The target was an ANTAR domain-containing protein from Nocardia.

Target sequence: MTIYTTDDWCMTSDRSHESAVRVADGWTLAWRCSWLPDRLLTRAQALAAMVLAEIVADGGCQHDERLQGRVIASAGELGIPVEQAVFVLSRRRSA

Starting antibody Fv, numbered sequentially along each chain: VH: EVTLKESGPALVKPTQTLTLTCTFSGFSLSDSQIVVGWIRQPPGKALEWLANIDNKDNKFYNPSLKNRLTISKDTSKNQVVLTMTNMDPVDTATYYCARQENDAFAVWGQGTMVTVSS VL: DIQMTQSPSSLSASVGDRVTITCLASEDILYYLAWYQQKPGKAPKLLIYAASFLQSGVPSRFSGSGSGTDYTLTISSLQPEDFATYYCQQDVILPYTFGGGTKVEIK

Folding the sequences together gives this model.
């Protein structure tokens, strides 16, 4: 994983063009991720979204035995079916 | 069998630049999916990650040391090189190189002890 | 940075004991956790990756579990060669960070 944060306001990855930003201070649902534009996220959900983005950008998916637990856990944190999350991310440009 | 071996000076004076070399056997740095990192451990203390270099020559540094570290690879010699500037006695540690697999450091070199003293 | 807190810092145990070591992350690390064993004067050895996957060549008495922020290494029946220091490490967010270690000693 190459995910890093800038002053707790932004999450970025060197392998994915997706990003997450904190849009409110002092709120639990304070994050927005580029591939989930219609949702406010917790920090844990924002990190899960960024983890999935990097996995898919590297060509990984739930069928890779070594990645499966991480993909399932990350999709579960978001409440999104694994296949749907991987499909959305794989269709995005720059992947 | 995959092996890594660190080499470099055992003693460095304060302010000098440390250059460490990691030499690989049993695989080639030109192979896809190869990620190599450097980790140090001060005597009796926890491990600290320093830097990674991947198969695409992307370089990642510990932000606390970013201005002092340079990582590079020499594919022709099957080597990864770490340079650390402005050495201080607090940098006294065993320095390890390691191959990353599944995001974890799966294969480690034996380590090389570097003492920074006048 | 993600802080990794191990407990206990040391423990004494007898051969055949069940040993449990805990690692607490300062935030959810999504199963991006590794466990290492280190003996005096030796390099660390990877035991567990992705929280629960046993590294090749590691005895099955070692197991990893947990989720979110709380992770556990278990040794089901401690052997003489298992007396060492154990480290956890997160690999989800840069910089990668290690726990302070747990020293397992002979009782």
């Amino acid at each position: 994983m190459t995910i890093y944060t800038t002053d707790d306001w932004c999450m970025t990855s060197d392998r994915s063009h997706e990003s997450a930003v904190r849009v409110a201070d002092g709120w639990t649902l304070a994050w927005r991720c580029s591939w989930l534009p219609d949702r406010l996220l917790t920090r844990a959900q924002a990190l899960a979204a960024m983890v999935l983005a990097e996995i898919v950008a590297d060509g990984g998916c739930q069928h890779d035995e070594r990645l499966q637990g991480r993909v399932i856990a990350s999709a579960g944190e978001l409440g999104i079916p694994v296949e749907q999350a991987v499909f959305v991310l794989s269709r995005r440009r720059s992947a | 069998e995959v092996t890594l071996k660190e080499s470099g000076p055992a003693l460095v004076k304060p302010t000098q630049t440390l250059t460490l070399t990691c030499t690989f056997s049993g695989f080639s740095l030109s192979d896809s999916q190869i990620v190599v990192g450097w980790i140090r451990q001060p005597p009796g203390k926890a491990l600290e990650w320093l830097a990674n270099i991947d198969n695409k020559d992307n370089k990642f540094y510990n932000p606390s040391l970013k201005n002092r570290l340079t990582i590079s690879k020499d594919t022709s010699k099957n080597q990864v090189v770490l340079t650390m500037t402005n050495m201080d006695p607090v940098d006294t540690a065993t320095y390890y190189c390691a191959r990353q697999e599944n995001d974890a450091f799966a294969v480690w070199g034996q380590g090389t002890m570097v003492t920074v003293s006048s | 940075d993600i802080q990794m807190t191990q407990s206990p810092s040391s423990l004494s145990a007898s051969v055949g004991d069940r040993v449990t070591i805990t690692c607490l992350a300062s935030e959810d690390i999504l199963y991006y956790l590794a466990w290492y064993q280190q003996k005096p004067g030796k390099a660390p050895k990877l035991l567990i990756y992705a929280a629960s996957f046993l590294q090749s060549g590691v005895p099955s008495r070692f197991s990893g579990s947990g989720s979110g922020t709380d992770y556990t290494l278990t040794i089901s029946s401690l052997q003489p060669e298992d007396f060492a220091t154990y480290y956890c490490q997160q690999d989800v967010i840069l910089p990668y960070t290690f726990g302070g270690g747990t020293k397992v000693e002979i009782k």

All structures and binding effects described here, however plausible, were computed rather than measured.

## Trial 1: L:Glu27Ala

The light-chain (L:) mutation L:Glu27Ala made predicted binding much weaker than that of the starting design, the first incumbent. The glutamate, in CDR-L1, had formed a salt bridge with target Arg43. Alanine could not pair with that charge, and the variant had no reliable docked position, suggesting that the bridge helped anchor the loop.

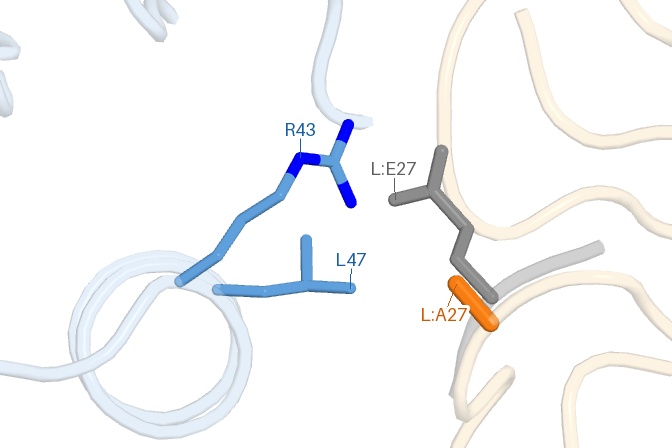
L:Glu27Ala beside target Arg43 and Leu47, with the old side chain gray, the new one orange and target residues blue. Here and below, any dashes link polar atoms that lie close in one sampled model; the discussion ignores those that don't recur across predictions.

## Trial 2: L:Tyr32Lys

L:Tyr32Lys brought a large predicted loss and was dropped. This CDR-L1 tyrosine had rested against target Met1, Val51 and Arg70; with lysine, the complex could not be modelled with confidence. Removing a broad ring from two nonpolar neighbors and placing a positive charge beside an arginine may both have contributed.

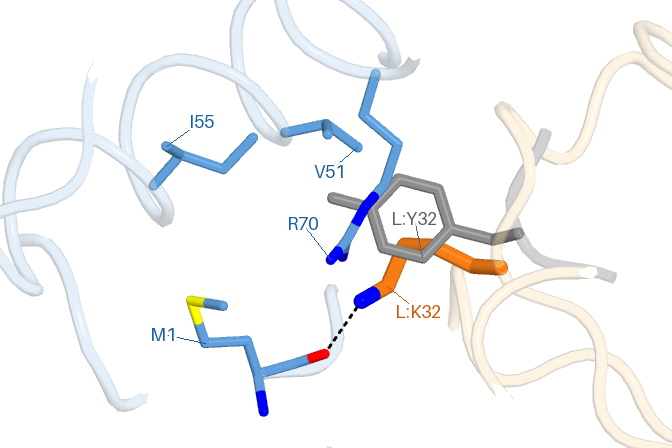
L:Tyr32Lys among target Met1, Val51, Ile55 and Arg70.

## Trial 3: L:Leu30Trp/L:Tyr31Gln/L:Tyr32Thr

The L:Leu30Trp/L:Tyr31Gln/L:Tyr32Thr variant was predicted to bind far more weakly, so the incumbent stayed. In CDR-L1, L:Leu30 had covered target Leu47, Ala48 and Val51, L:Tyr31 had met target Arg70 and Ala73, and L:Tyr32 had spanned target Met1, Val51 and Arg70. No dependable arrangement emerged afterward. Enlarging one side chain while removing two rings probably spoiled the loop's fit, though the effects could not be separated.

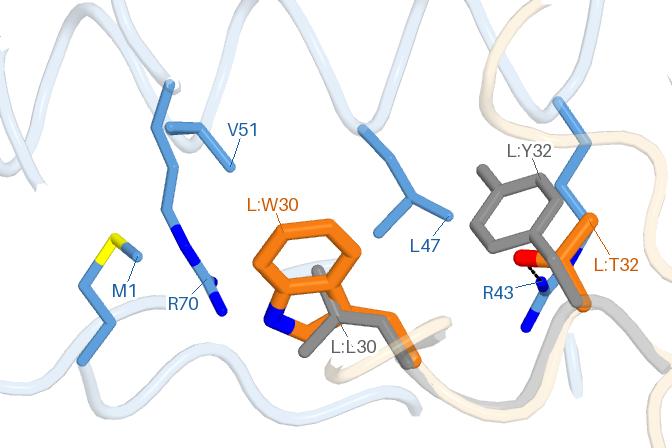
L:Leu30Trp and L:Tyr32Thr with target Met1, Arg43, Leu47, Val51 and Arg70, the old binder overlaid on the new pose.

## Trial 4: L:Leu30Lys/L:Val92Met/L:Tyr96Arg

L:Leu30Lys/L:Val92Met/L:Tyr96Arg was predicted to impair binding and was not kept. Previously, L:Leu30 and the CDR-L3 residue L:Val92 had shared the nonpolar patch around target Leu47, while L:Tyr96 hydrogen-bonded to the backbone of target Met1.

The variant docked differently: L:Lys30 formed a salt bridge with target Asp38, L:Met92 made a backbone hydrogen bond with target Gln84, and L:Arg96 lay against target Phe87. These contacts apparently did not make up for the original ones.

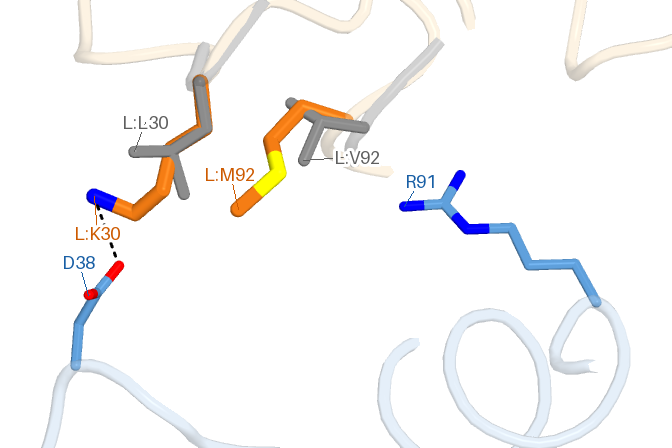
L:Leu30Lys and L:Val92Met with target Asp38 and Arg91, the old binder overlaid on the new pose.

## Trial 5: L:Tyr31Asn

Predicted binding was essentially unchanged by L:Tyr31Asn, and the incumbent remained. The tyrosine had leaned on target Arg70 and Ala73, whereas the smaller asparagine only grazed those residues and target Gly69. The ring therefore seemed to offer little net benefit here.

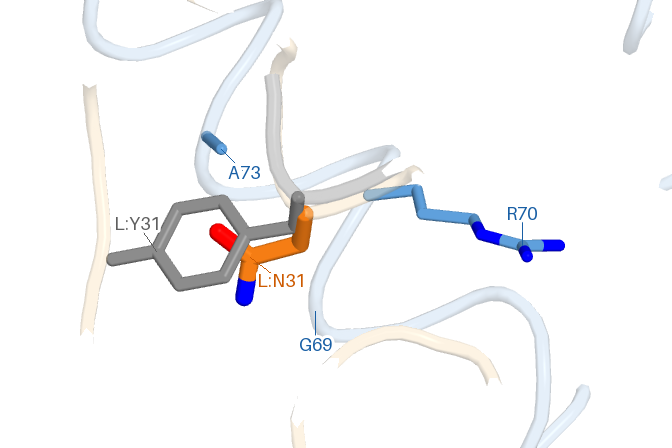
L:Tyr31Asn near target Gly69, Arg70 and Ala73.

## Trial 6: H:Asp103Trp/L:Ala50Gln/L:Ile93Trp

H:Asp103Trp/L:Ala50Gln/L:Ile93Trp, which also altered the heavy chain (H:), gave a large predicted loss and was discarded. H:Asp103 in CDR-H3 had made a salt bridge with target Arg70 and a hydrogen bond to the backbone of target Met1. L:Ala50 in CDR-L2 had brushed target Arg70, and L:Ile93 in CDR-L3 had contacted target Leu47. The variant's placement was uncertain. Lost charge pairing and crowding by three larger side chains were both possible causes.

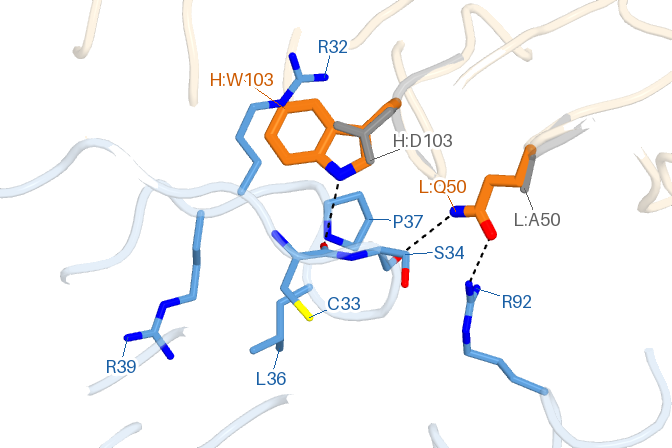
H:Asp103Trp and L:Ala50Gln with target residues including Arg32, Leu36, Arg39 and Arg92, the old binder overlaid on the new pose.

## Trial 7: L:Leu30Asp

With L:Leu30Asp, predicted binding was much weaker, and the starting design stayed in place. Leucine had sat against target Leu47, Ala48 and Val51, while the aspartate variant found no convincing binding mode. This helical surface probably needed a nonpolar partner, since it offered little to repay stripping water from a carboxylate.

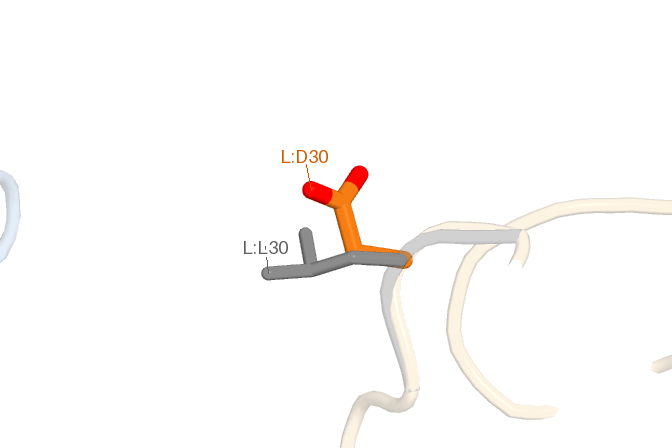
L:Leu30Asp, with the old binder overlaid on the new pose and no target residue near enough to draw.

## Trial 8: L:Tyr31Leu

L:Tyr31Leu was predicted to improve binding, and the variant became the incumbent. Where tyrosine had contacted target Arg70 and Ala73, leucine settled against target Gly69 and Ala73 and made a backbone hydrogen bond with target Arg70. L:Ala50 also gained contact with target Arg66.

Glycine and alanine leave a shallow surface on a helix, which leucine may have fitted more closely than either the bulky tyrosine or the small, polar asparagine.

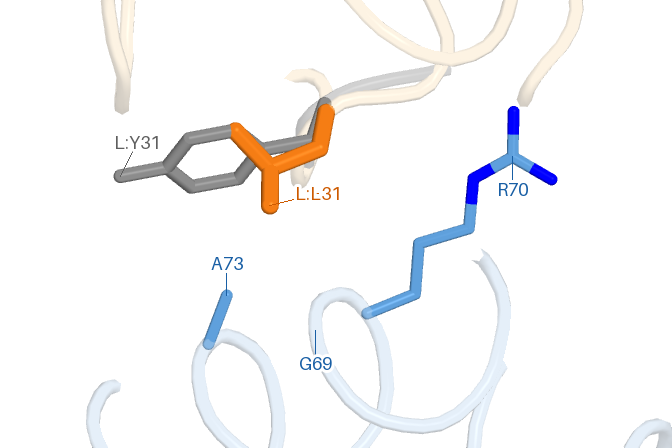
L:Tyr31Leu near target Gly69, Arg70 and Ala73.

## Trial 9: H:Val35Gln

H:Val35Gln left predicted binding about level with the new incumbent and was not adopted. The CDR-H1 valine had made no consistent contact, and the longer glutamine only just reached target Thr2 and Arg15. H:Ser32 gained a backbone hydrogen bond with target Arg15 while L:Leu30 lost contact with target Leu47, changes that may have offset each other.

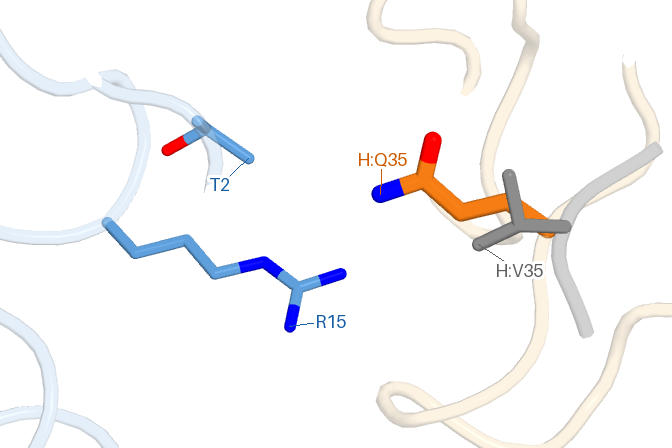
H:Val35Gln with target Thr2 and Arg15.

## Trial 10: L:Leu31Glu/L:Phe53Tyr/L:Val92Ile

A large predicted loss followed L:Leu31Glu/L:Phe53Tyr/L:Val92Ile, leaving the incumbent unchanged. L:Leu31 had engaged target Gly69, Arg70 and Ala73, and L:Phe53 in CDR-L2 had lain against target Glu65 and Arg66. Neither replacement held a lasting contact. L:Ile92 retained valine's contact with target Leu47 and added target Val51.

Elsewhere, H:Asn102 lost its hydrogen bond to target Arg66, and L:Leu30 parted from target Val51 and Ala73. Disengagement from the target's Glu65 to Ala73 stretch apparently outweighed the additions, including a salt bridge between H:Asp54 and target Arg15.

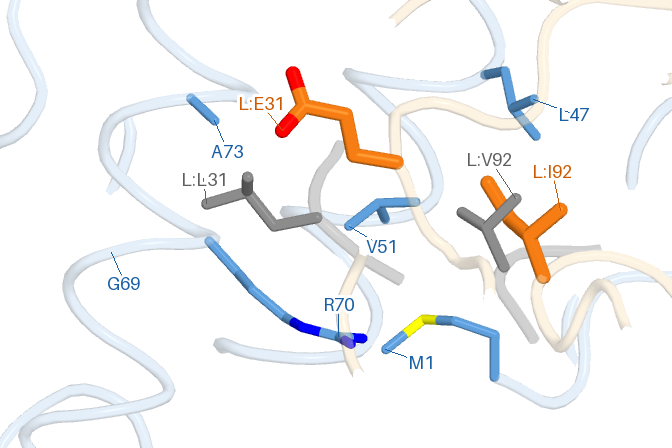
L:Val92Ile and L:Leu31Glu with target Met1, Leu47, Val51, Gly69, Arg70 and Ala73.

## Trial 11: L:Leu30His/L:Leu31Gln/L:Tyr96Leu

The L:Leu30His/L:Leu31Gln/L:Tyr96Leu variant was predicted to bind much more weakly and was set aside. The two leucines had covered helical target residues including Leu47, Val51, Gly69 and Ala73, and L:Tyr96 had hydrogen-bonded to the backbone of target Met1. No trustworthy complex was obtained. The polar replacements plausibly suited the helices poorly, and L:Leu96 lacked a hydroxyl, but no single cause was isolated.

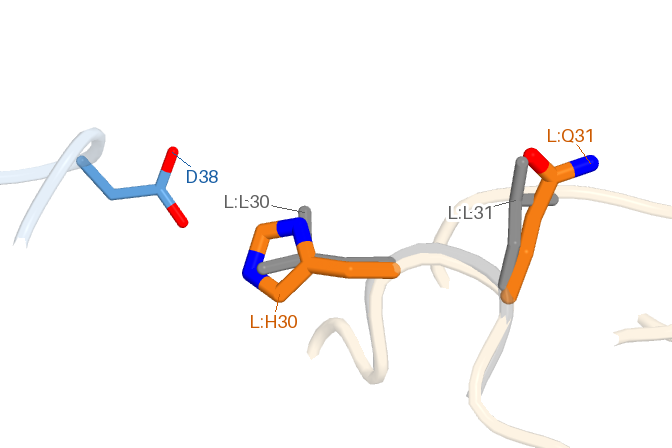
L:Leu30His and L:Leu31Gln with target Asp38, the old binder overlaid on the new pose.

## Trial 12: H:Asn102Gly

Predicted binding was stronger with H:Asn102Gly, which was carried forward alongside L:Tyr31Leu. The CDR-H3 asparagine had pressed against target Arg66 and hydrogen-bonded to it. Glycine scarcely reached that arginine, and H:Asp103 lost its hydrogen bond to the backbone of target Met1. The contacts thus did not explain the gain; glycine's wider range of backbone angles might have eased the loop's fit.

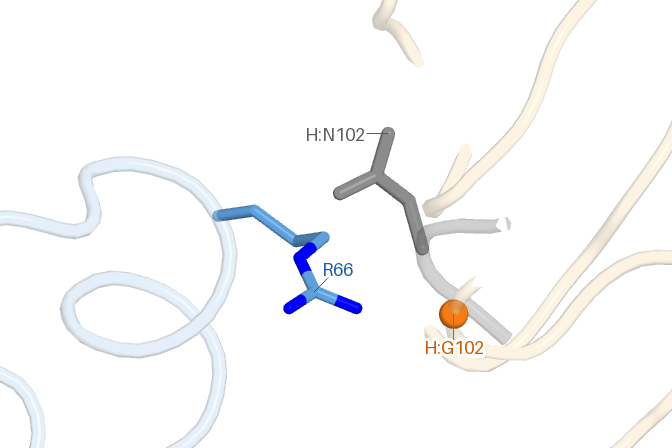
H:Asn102Gly beside target Arg66.

## Trial 13: L:Tyr32Phe

L:Tyr32Phe was predicted to impair binding and was rejected. Phenylalanine kept the tyrosine's contacts with target Met1, Val51 and Arg70. Elsewhere, H:Phe60 lost contact with target Tyr4 and L:Ala50 with target Arg66, although polar links appeared, including a salt bridge from L:Asp91 to target Arg70. The hydroxyl may have helped position the interface, but these mixed changes gave no clear explanation.

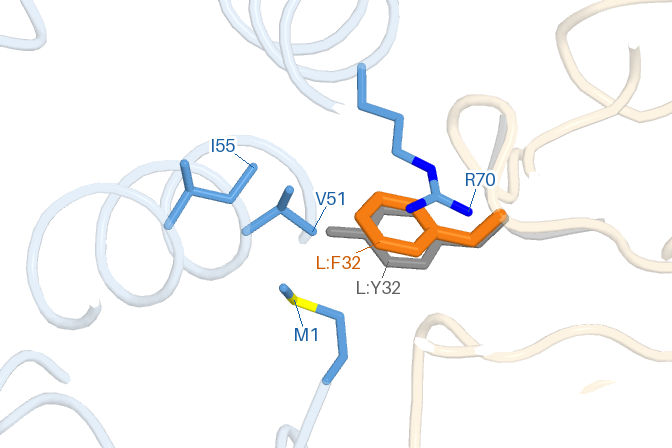
L:Tyr32Phe among target Met1, Val51, Ile55 and Arg70.

## Trial 14: L:Tyr32Thr

L:Tyr32Thr produced a large predicted loss, so tyrosine stayed. Threonine only skimmed target Met1 and Arg70 and no longer reached target Val51. Its neighbors also loosened: L:Leu30 left target Ala73, L:Leu31 lost its backbone hydrogen bond with target Arg70, and L:Ala50 left target Arg66. Given the milder loss with phenylalanine, the position appeared to need enough nonpolar bulk to reach the target.

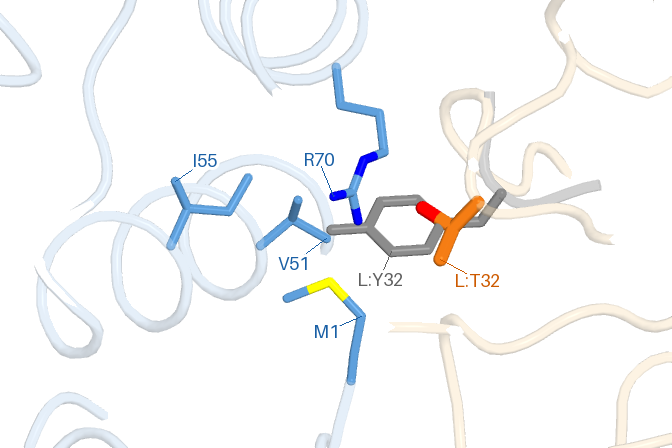
L:Tyr32Thr among target Met1, Val51, Ile55 and Arg70.

## Trial 15: H:Val35Gln/H:Phe60His/L:Leu94Ala

The H:Val35Gln/H:Phe60His/L:Leu94Ala variant was predicted to bind more tightly and replaced the incumbent. In CDR-H2, H:Phe60 had contacted target Thr2 and Tyr4; histidine kept the latter and hydrogen-bonded to target Asp14. In CDR-L3, L:Ala94 gave up leucine's packing against target Thr2 and Tyr4 but preserved the main-chain hydrogen bond with target Ile3. H:Gln35, unlike valine, lightly touched target Thr2.

Backbone hydrogen bonds also appeared from H:Ser32 to target Arg15 and from H:Gly102 to target Met1, while L:Leu30 lost target Leu47. Less bulk and more polarity may have seated the antibody better around the target's N-terminal strand. H:Val35Gln had been neutral alone in an earlier background, and the gain could be assigned only to the combination.

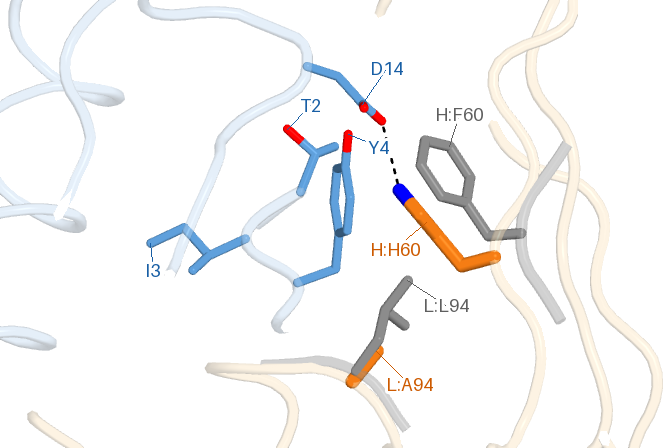
L:Leu94Ala and H:Phe60His with target Thr2, Ile3, Tyr4 and Asp14.

## Trial 16: H:Ser32Pro

H:Ser32Pro made no appreciable difference to predicted binding and was not retained. Serine and proline at this CDR-H1 position both made a backbone hydrogen bond with target Arg15. The interaction probably used the binder's carbonyl oxygen, which proline preserves despite lacking an amide hydrogen.

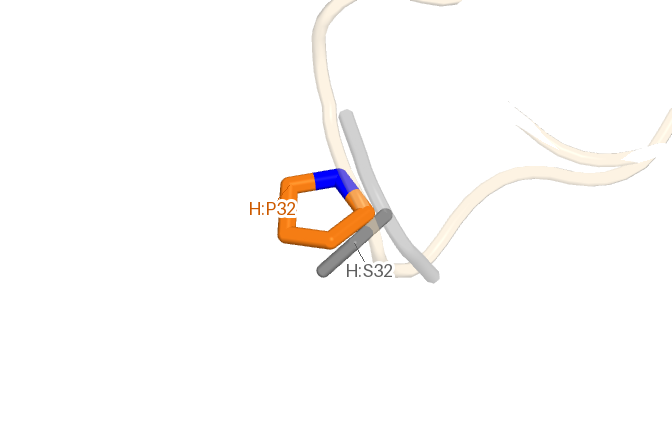
H:Ser32Pro, with no target residue near enough to draw.

## Trial 17: H:Ser32Met/L:Tyr32Leu/L:Asp91Ile

Predicted binding stayed about the same with H:Ser32Met/L:Tyr32Leu/L:Asp91Ile, and the incumbent stood. H:Met32 kept the backbone hydrogen bond with target Arg15. L:Leu32 held target Met1 and Arg70 but not Val51. In CDR-L3, L:Asp91 had grazed target Met1 and Arg70, and isoleucine grazed only the former.

H:Asp103 gained contact with target Arg66 and L:Ile93 with target Thr5, while L:Leu30 lost target Ser74 and L:Leu31 its hydrogen bond with target Arg70. Leucine may have supplied enough nonpolar bulk, but since phenylalanine alone had brought a loss, compensation by the other mutations remained possible.

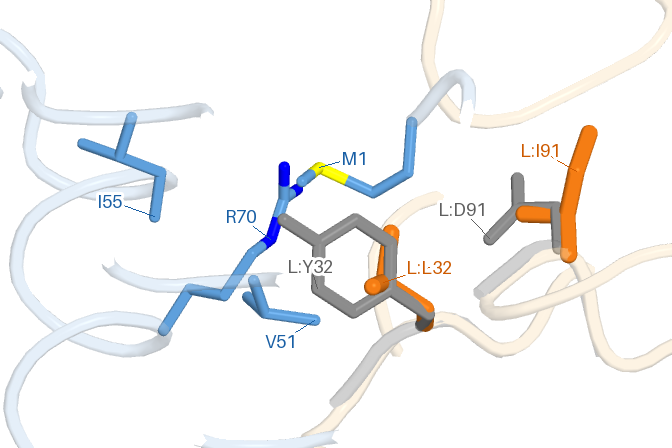
L:Tyr32Leu and L:Asp91Ile with target Met1, Val51, Ile55 and Arg70.

## The final design

The best design was that of trial 15, carrying H:Val35Gln/H:Phe60His/H:Asn102Gly/L:Tyr31Leu/L:Leu94Ala. Its predicted binding was much stronger than the starting design's, and its interface was modelled with confidence.

Final sequence: VH: EVTLKESGPALVKPTQTLTLTCTFSGFSLSDSQIQVGWIRQPPGKALEWLANIDNKDNKHYNPSLKNRLTISKDTSKNQVVLTMTNMDPVDTATYYCARQEGDAFAVWGQGTMVTVSS VL: DIQMTQSPSSLSASVGDRVTITCLASEDILLYLAWYQQKPGKAPKLLIYAASFLQSGVPSRFSGSGSGTDYTLTISSLQPEDFATYYCQQDVIAPYTFGGGTKVEIK

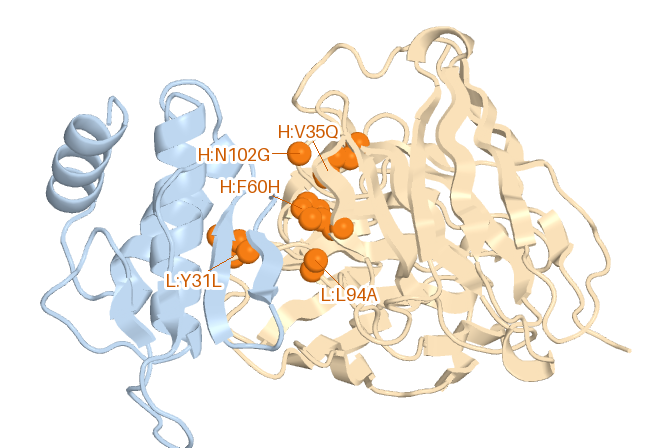
The whole final complex, with the target pale blue, the binder pale orange and side chains differing from the start as orange spheres.

## What the predictions favored

Against the target's helices, the predictions favored a largely nonpolar CDR-L1 face: L:Leu30 on target Ala48, Val51, Ala73 and Ser74, L:Leu31 by target Gly69, and L:Tyr32 among target Met1, Val51 and Arg70. L:Val92 and L:Ile93 covered target Leu47, and L:Phe53 met target Glu65 and Arg66, though these three were never varied alone.

Acidic side chains flanked that face. L:Glu27 paired with target Arg43, and H:Asp103, changed only in combination, paired with target Arg66 and Arg70. Glycine was preferred to asparagine at H:102.

The target's N-terminal backbone was held by hydrogen bonds from H:Gly102, L:Ala94 and L:Tyr96. A small residue at L:94, a polar ring at H:60 facing target Tyr4 and Asp14, and glutamine at H:35 were favored as a set. H:32, acting through its backbone, tolerated varied side chains.

The predictions argued against removing the charge at L:27, putting aspartate at L:30, or combining polar replacements across L:30 and L:31. At L:32 they favored keeping tyrosine: leucine was tolerated in one combination, phenylalanine alone was disfavored, and lysine and threonine were strongly so.